The target is a bacterial protein annotated as a putative pterin-4-alpha-carbinolamine dehydratase. Its binding site consists mainly of a long loop near the N-terminus, together with parts of the neighboring helices.

Target sequence: MSTTAEQLSQKKCAPCEGGVPPLSAQEARDLVAQVEGWVISDDGKRIRREWTAKHFKAAMEFLNRVAELAEEDGHHPDLHLSGYRHVTIELTTHAIGGLSENDFILAAKINRLPIAIRG

The starting design is a minibinder of 92 residues: MKIEARVVKDRGEYWAFLKLTREKMSEKKFREVVSRVRLELVLYAEKAGAQANFPGVNENSLAAFVGPFKKEKDAEKAAKEIKKIAERLAAQ

A model of the two together, with the target as the first chain:
């Protein structure tokens, strides 16, 4: 009964407030396998993916697309831009102190966004 | 097993929320109930023109949402129906 990347990307993030337990380690492992390029942190509470954009403007355009997604779904990742074109995105659900399905929904949607990378 | 259902308002829309808490049920039985509840909520949501989300699940609990709905009454109906589904499946 595993959820696929396609199924995740079709969902809207649900409210995730008090009373929602964090995903188990096994559930998080099953979900991260569905979102290419994302890895679970050592403490199991975050997922992260890195990109190297073609140049600064490409990185900024990508990050702005991510920001629009985040506003639409009401779930906001940590965004990092360093070395003018190195992008890191991290996801966690602060209200529950760990990972929720929403983290993987947004990861799947982010994976579908265009980014210009070095050829 | 404890079964809770209610309506949650979020960003101008409404969601039916369901929470299952295992309590004294065995982990094996709880996993079986959860698996069936997840499937039935997806089917219910599809018929209702909504989606089913499972933001949290572990060996002791399941949190589920069905929505979003524009009208609170629709979420209230969904909350009552998904609670009945969970009660029926837990009794099997």
């Amino acid at each position: 009964m595993s959820t696929t990347a396609e199924q995740l990307s079709q969902k809207k993030c649900a409210p995730c407030e008090g009373g929602v337990p964090p995903l188990s380690a096994q559930e998080a492992r099953d979900l991260v396998a569905q979102v290419e390029g994302w890895v679970i942190s050592d403490d199991g509470k975050r997922i992260r993916r890195e990109w190297t954009a073609k140049h600064f403007k490409a990185a900024m355009e990508f990050l702005n697309r991510v920001a629009e997604l985040a506003e639409e779904d009401g779930h906001h990742p940590d965004l990092h831009l360093s070395g003018y074109r190195h992008v890191t995105i991290e996801l966690t659900t602060h209200a529950i102190g760990g990972l929720s399905e929403n983290d993987f929904i947004l990861a799947a949607k982010i994976n579908r966004l265009p980014i210009a990378i070095r050829g | 097993m404890k079964i809770e259902a209610r309506v949650v308002k979020d960003r101008g829309e409404y969601w039916a929320f369901l929470k299952l808490t295992r309590e004294k049920m065995s982990e094996k039985k709880f996993r079986e109930v959860v698996s069936r509840v997840r499937l039935e909520l997806v089917l219910y949501a599809e018929k209702a023109g909504a989606q089913a989300n499972f933001p949290g699940v572990n060996e002791n609990s399941l949190a589920a949402f069905v929505g979003p709905f524009k009208k609170e009454k629709d979420a209230e109906k969904a909350a009552k129906e998904i609670k009945k589904i969970a009660e029926r499946l837990a009794a099997q």

All structures here, and all verdicts on whether a swap helps, harms or leaves binding alone, come from computation rather than measurement. Each step makes one swap in the incumbent, the best design so far, and the swap is carried forward only if predicted binding improves.

## Step 1: position 14

Binder Y14, in strand 2, has no stable contact with the target. What follows from swapping Y to W at position 14?

Prediction: Computed binding is unchanged. The tryptophan also fails to engage the target. A salt bridge appears between binder R6 and target E17, without evident benefit.

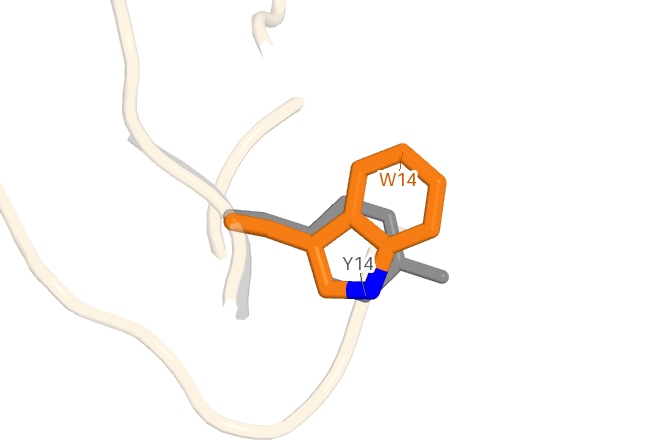
Y to W at position 14, with the old side chain gray and the new one orange; target residues, blue in close-ups, are too distant to appear. Throughout, dashed lines are the polar contacts of just the one model drawn; the text follows the consensus of the predictions, so the two can differ.

## Step 2: position 61

Binder S61, in strand 5, only grazes target P21. How does S to A at position 61 fare?

Prediction: The swap is predicted to improve binding, and A61 joins the incumbent. The alanine rests against target P21, whose nonpolar ring probably suits a methyl group better than a hydroxyl.

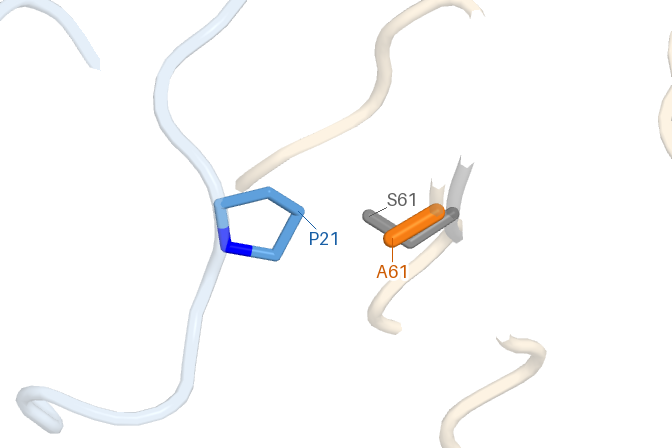
S to A at position 61, with target P21.

## Step 3: position 63

Binder A63, also in strand 5, lies against target V20. What is the effect of A to W at position 63?

Prediction: Modelled binding is greatly reduced. Tryptophan reaches target V20 and P21, but binder K19, A52 and F54 lose their hydrogen bonds to target G19, K11 and E101, respectively. The large ring likely wedges the surfaces apart.

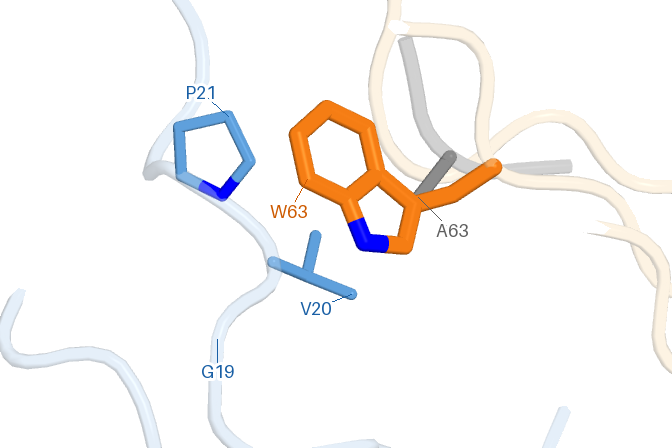
A to W at position 63, with target G19, V20 and P21.

## Step 4: position 51

In strand 3, binder Q51 lies along target K11 and K12 and hydrogen-bonds to the K12 backbone. What does Q to E at position 51 do?

Prediction: The swap is computed to be strongly unfavorable. Glutamate keeps that hydrogen bond and the K11 contact but loses its packing with K12, and binder A52 loses its backbone bond to target K11. Close fit seems to matter more here than a charge opposite to the lysines.

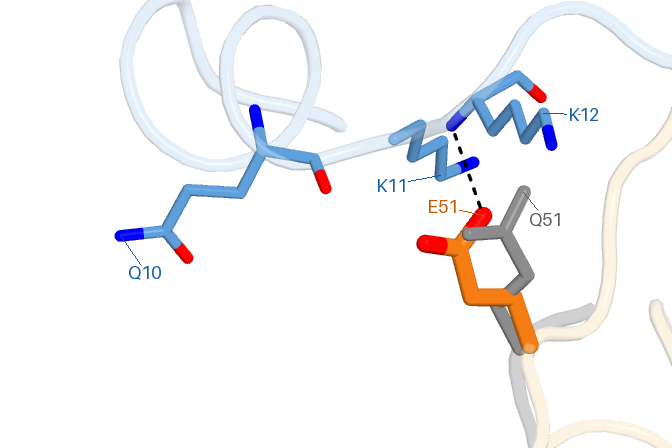
Q to E at position 51, with target Q10, K11 and K12.

## Step 5: position 48

Binder A48, in helix 1, makes no lasting target contact. Does A to L at position 48 alter binding?

Prediction: The swap is computed to be neutral. The larger leucine still finds no partner on the target, so A48 stays.

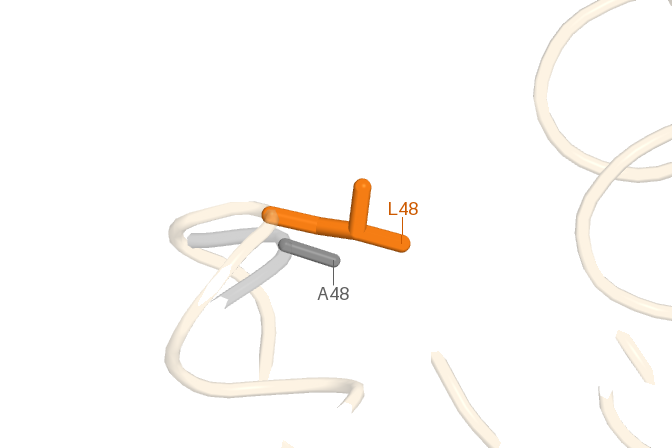
A to L at position 48, with no target residue close enough to show.

## Step 6: position 28

Binder K28, in helix 1, has no regular partner on the target. What comes of reversing its charge, K to E at position 28?

Prediction: Expected binding is unchanged. Glutamate is likewise unengaged, which probably explains why either charge serves.

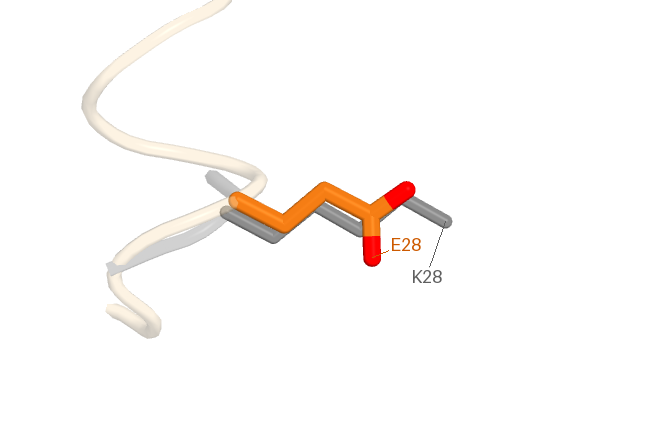
K to E at position 28, with no target residue nearby.

## Step 7: position 36

Binder R36, further along helix 1, forms no persistent target contact. How does R to K at position 36 compare?

Prediction: Computed binding stays about the same. Lysine preserves the positive charge and adds no interaction with the target.

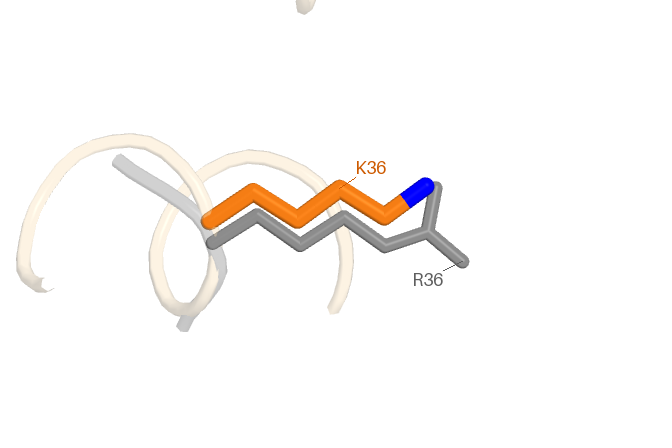
R to K at position 36, with no target residue in view.

## Step 8: position 58

Binder N58, in strand 4, hydrogen-bonds to the backbone of target P22 and touches target S24. What happens with N to T at position 58?

Prediction: The swap is predicted to impair binding. Threonine trades both interactions for contact with target P21, and a new contact between binder F17 and target V20 does not make up the difference. The shorter side chain probably cannot reach the P22 backbone.

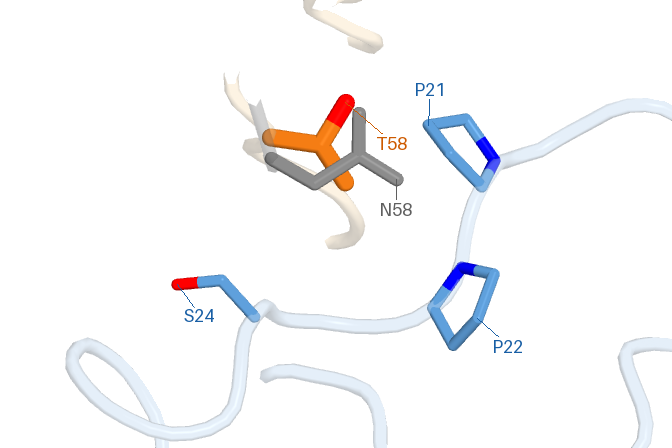
N to T at position 58, with target P21, P22 and S24.

## Step 9: position 52

Binder A52, in strand 3, hydrogen-bonds through its backbone to target K11. What does A to W at position 52 bring?

Prediction: Modelled binding is reduced. The hydrogen bond survives, and tryptophan adds packing with target M1 and K11, so the contacts do not explain the decline.

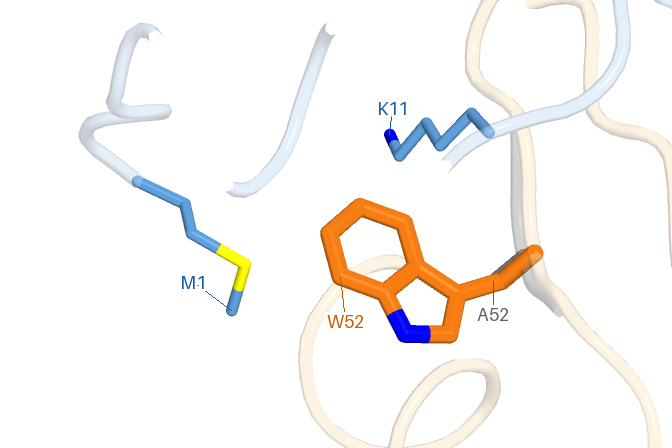
A to W at position 52, with target M1 and K11.

## Step 10: position 57

Binder V57, in strand 4, shares a backbone-to-backbone hydrogen bond with target S24 and leans on target E27. How does V to K at position 57 turn out?

Prediction: The swap is computed to be unfavorable. Lysine retains both interactions and forms a salt bridge with E27, while binder N58 loses contact with target S24. The ion pair may not repay the loss of valine, whose branched shape suits a strand.

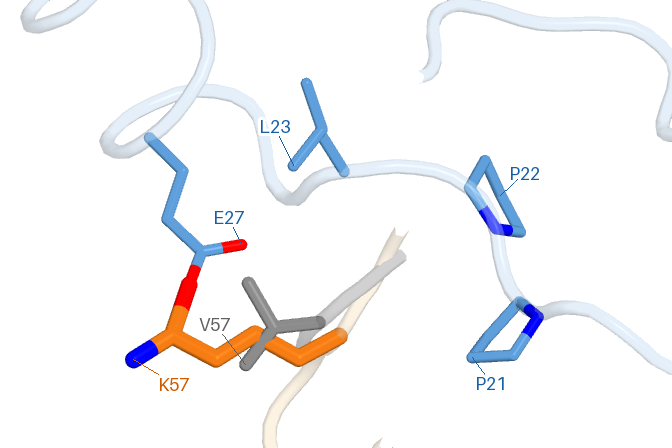
V to K at position 57, with target P21, P22, L23 and E27.

## Step 11: position 54

Binder F54, in a loop, makes a backbone hydrogen bond to target E101. What results from F to V at position 54?

Prediction: Expected binding is essentially unchanged, and F54 stays. Valine makes the same bond, which belongs to the main chain and apparently needs no aromatic ring.

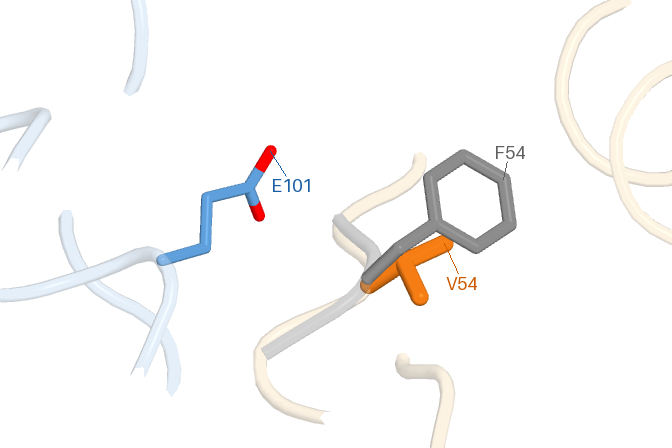
F to V at position 54, with target E101.

## Step 12: position 6

In the incumbent, R6 of strand 1 forms a salt bridge with target E17. What is the effect of R to H at position 6?

Prediction: The swap is computed to be neutral. Histidine holds no stable target contact, suggesting that the bridge contributes little.

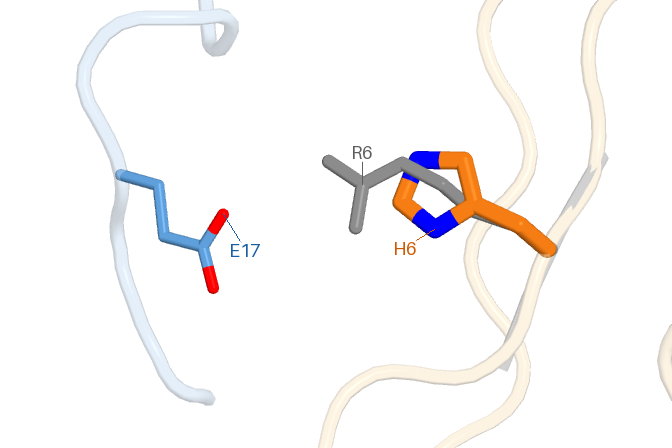
R to H at position 6, with target E17.

## Step 13: position 53

Binder N53, in strand 3, hydrogen-bonds to the backbone of target K12 and sits against target A14. How does N to M at position 53 fare?

Prediction: Computed binding is sharply reduced. The binder cannot be placed reliably on the target, so its new contacts are unknown. A plausible cause is that methionine lacks the amide that bonds to K12.

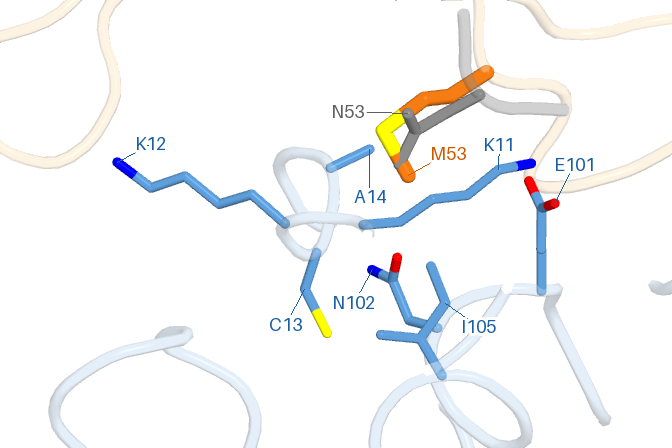
N to M at position 53, with target residues including K12, A14 and E101.

## Step 14: position 58

Binder N58 bonds to the backbone of target P22 and contacts target S24. What follows from N to Y at position 58?

Prediction: The swap is predicted to impair binding severely. Like threonine, tyrosine gives up both interactions and meets target P21, but now binder A61 loses its own P21 contact too. Crowding probably compounds the missing hydrogen bond.

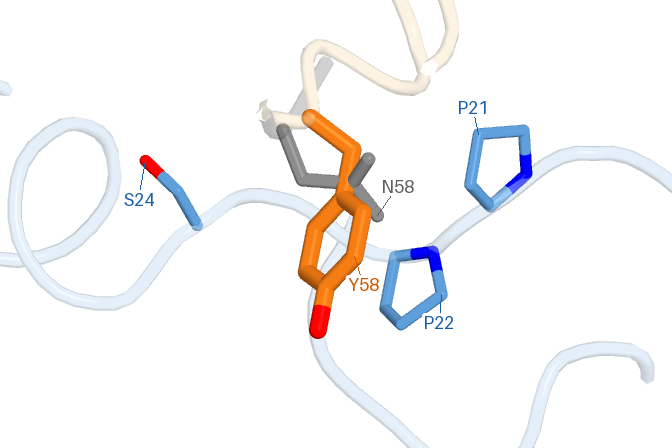
N to Y at position 58, with target P21, P22 and S24.

## Step 15: position 53

Binder N53 engages target A14 and the backbone of target K12. What does N to G at position 53 do?

Prediction: The swap is computed to be highly unfavorable. Glycine loses both interactions and merely brushes target E101, and binder A52 no longer bonds to target K11. Taken with the methionine result, this suggests that the asparagine amide anchors the strand.

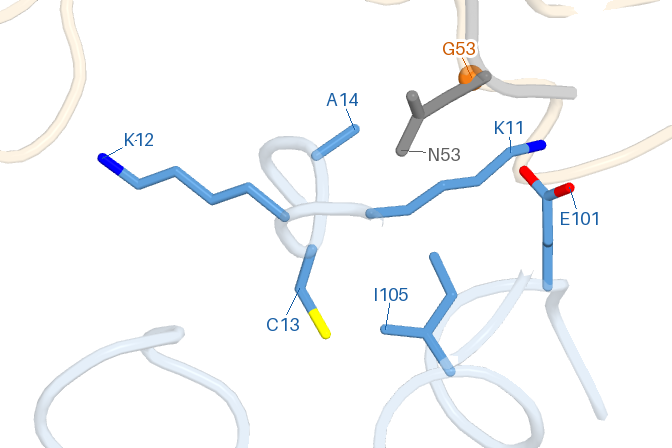
N to G at position 53, with target residues including K11, K12, A14 and E101.

## Step 16: position 68

Binder P68, in a loop, makes only glancing contact with target K12. What comes of P to L at position 68?

Prediction: Modelled binding is improved, and L68 joins A61 in the incumbent. Leucine settles against target K12, and binder W15 gains contact with target C13. Target K12 loses both its salt bridge with binder E13 and its closeness to the like-charged binder R11. Nonpolar contact along the lysine's carbon chain is a likely source of the gain.

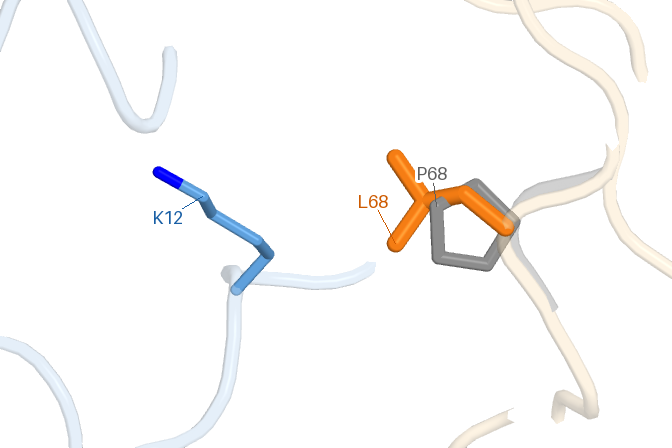
P to L at position 68, with target K12.

## Step 17: position 57

Binder V57 pairs its backbone with that of target S24 and touches target E27. How does V to N at position 57 compare?

Prediction: Computed binding is reduced. Asparagine keeps both interactions and adds a hydrogen bond to E27, so the contacts alone give no explanation. As with lysine, losing valine's nonpolar, strand-favoring shape may outweigh a new polar bond.

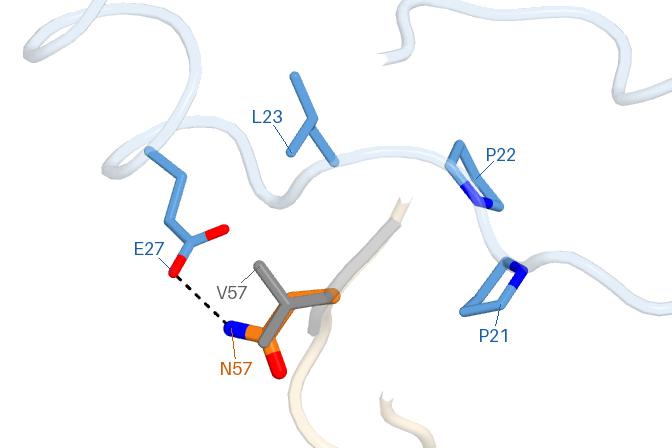
V to N at position 57, with target P21, P22, L23 and E27.

## Step 18: position 63

Binder A63 still rests on target V20. With L68 in place, what results from A to W at position 63?

Prediction: The swap is again predicted to impair binding greatly. Tryptophan contacts target G19, V20 and P21, but binder K19 and N58 lose their bonds to the target backbone, and binder P55 parts from target V20. Bulk here again appears to dislodge neighboring contacts.

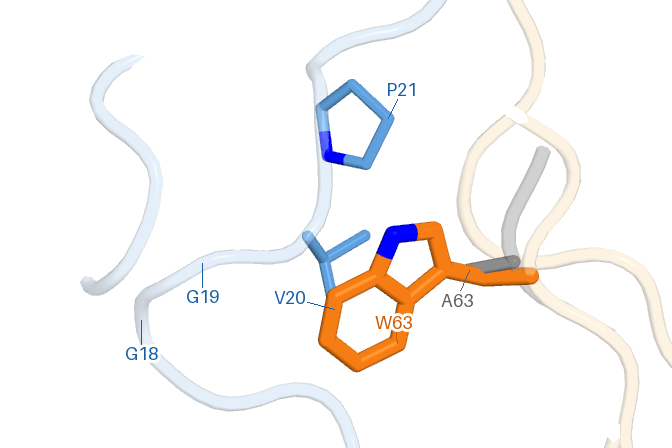
A to W at position 63, with target G18, G19, V20 and P21.

## Step 19: position 77

Binder K77, in helix 2, has no sustained target contact. Does K to R at position 77 make a difference?

Prediction: Expected binding is unchanged, and K77 stays. Arginine carries the same charge and also finds no target partner.

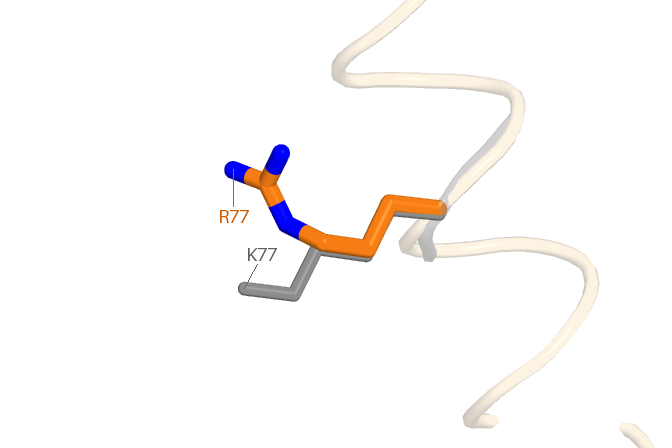
K to R at position 77, with no target residue within range.

## What this target wants from a binder

The best design overall carries S to A at position 61 and P to L at position 68: MKIEARVVKDRGEYWAFLKLTREKMSEKKFREVVSRVRLELVLYAEKAGAQANFPGVNENALAAFVGLFKKEKDAEKAAKEIKKIAERLAAQ

Its predicted binding is greatly improved over the start, and its interface is modelled with confidence.

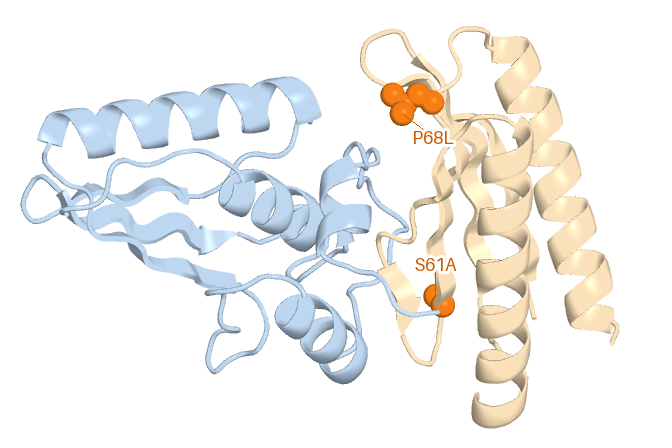
The final complex, with the target pale blue, the binder pale orange and the changed side chains, A61 and L68, as orange spheres.

The predictions favor a binder that hydrogen-bonds to the backbone of the target's long loop through amide side chains: Q51 and N53 to target K12, and N58 to target P22. Every replacement tried at these positions reduces predicted binding. The binder's own backbone adds bonds from A52 to target K11, from F54 and P55 to target E101, and from V57 to target S24.

Around these bonds, the predictions favor nonpolar side chains sized to fit: alanines at binder positions 61 and 63 against target P21 and V20, valine at 57, and leucine at 68 along target K12. Binder V8, W15 and F65 also cover target P15, though no swap tests them.

The predictions argue against bulky aromatics at binder positions 52, 58 and 63, and against giving up a good fit for a charged or polar partner at 51 or 57. Swaps at positions away from the interface leave predicted binding about where it was.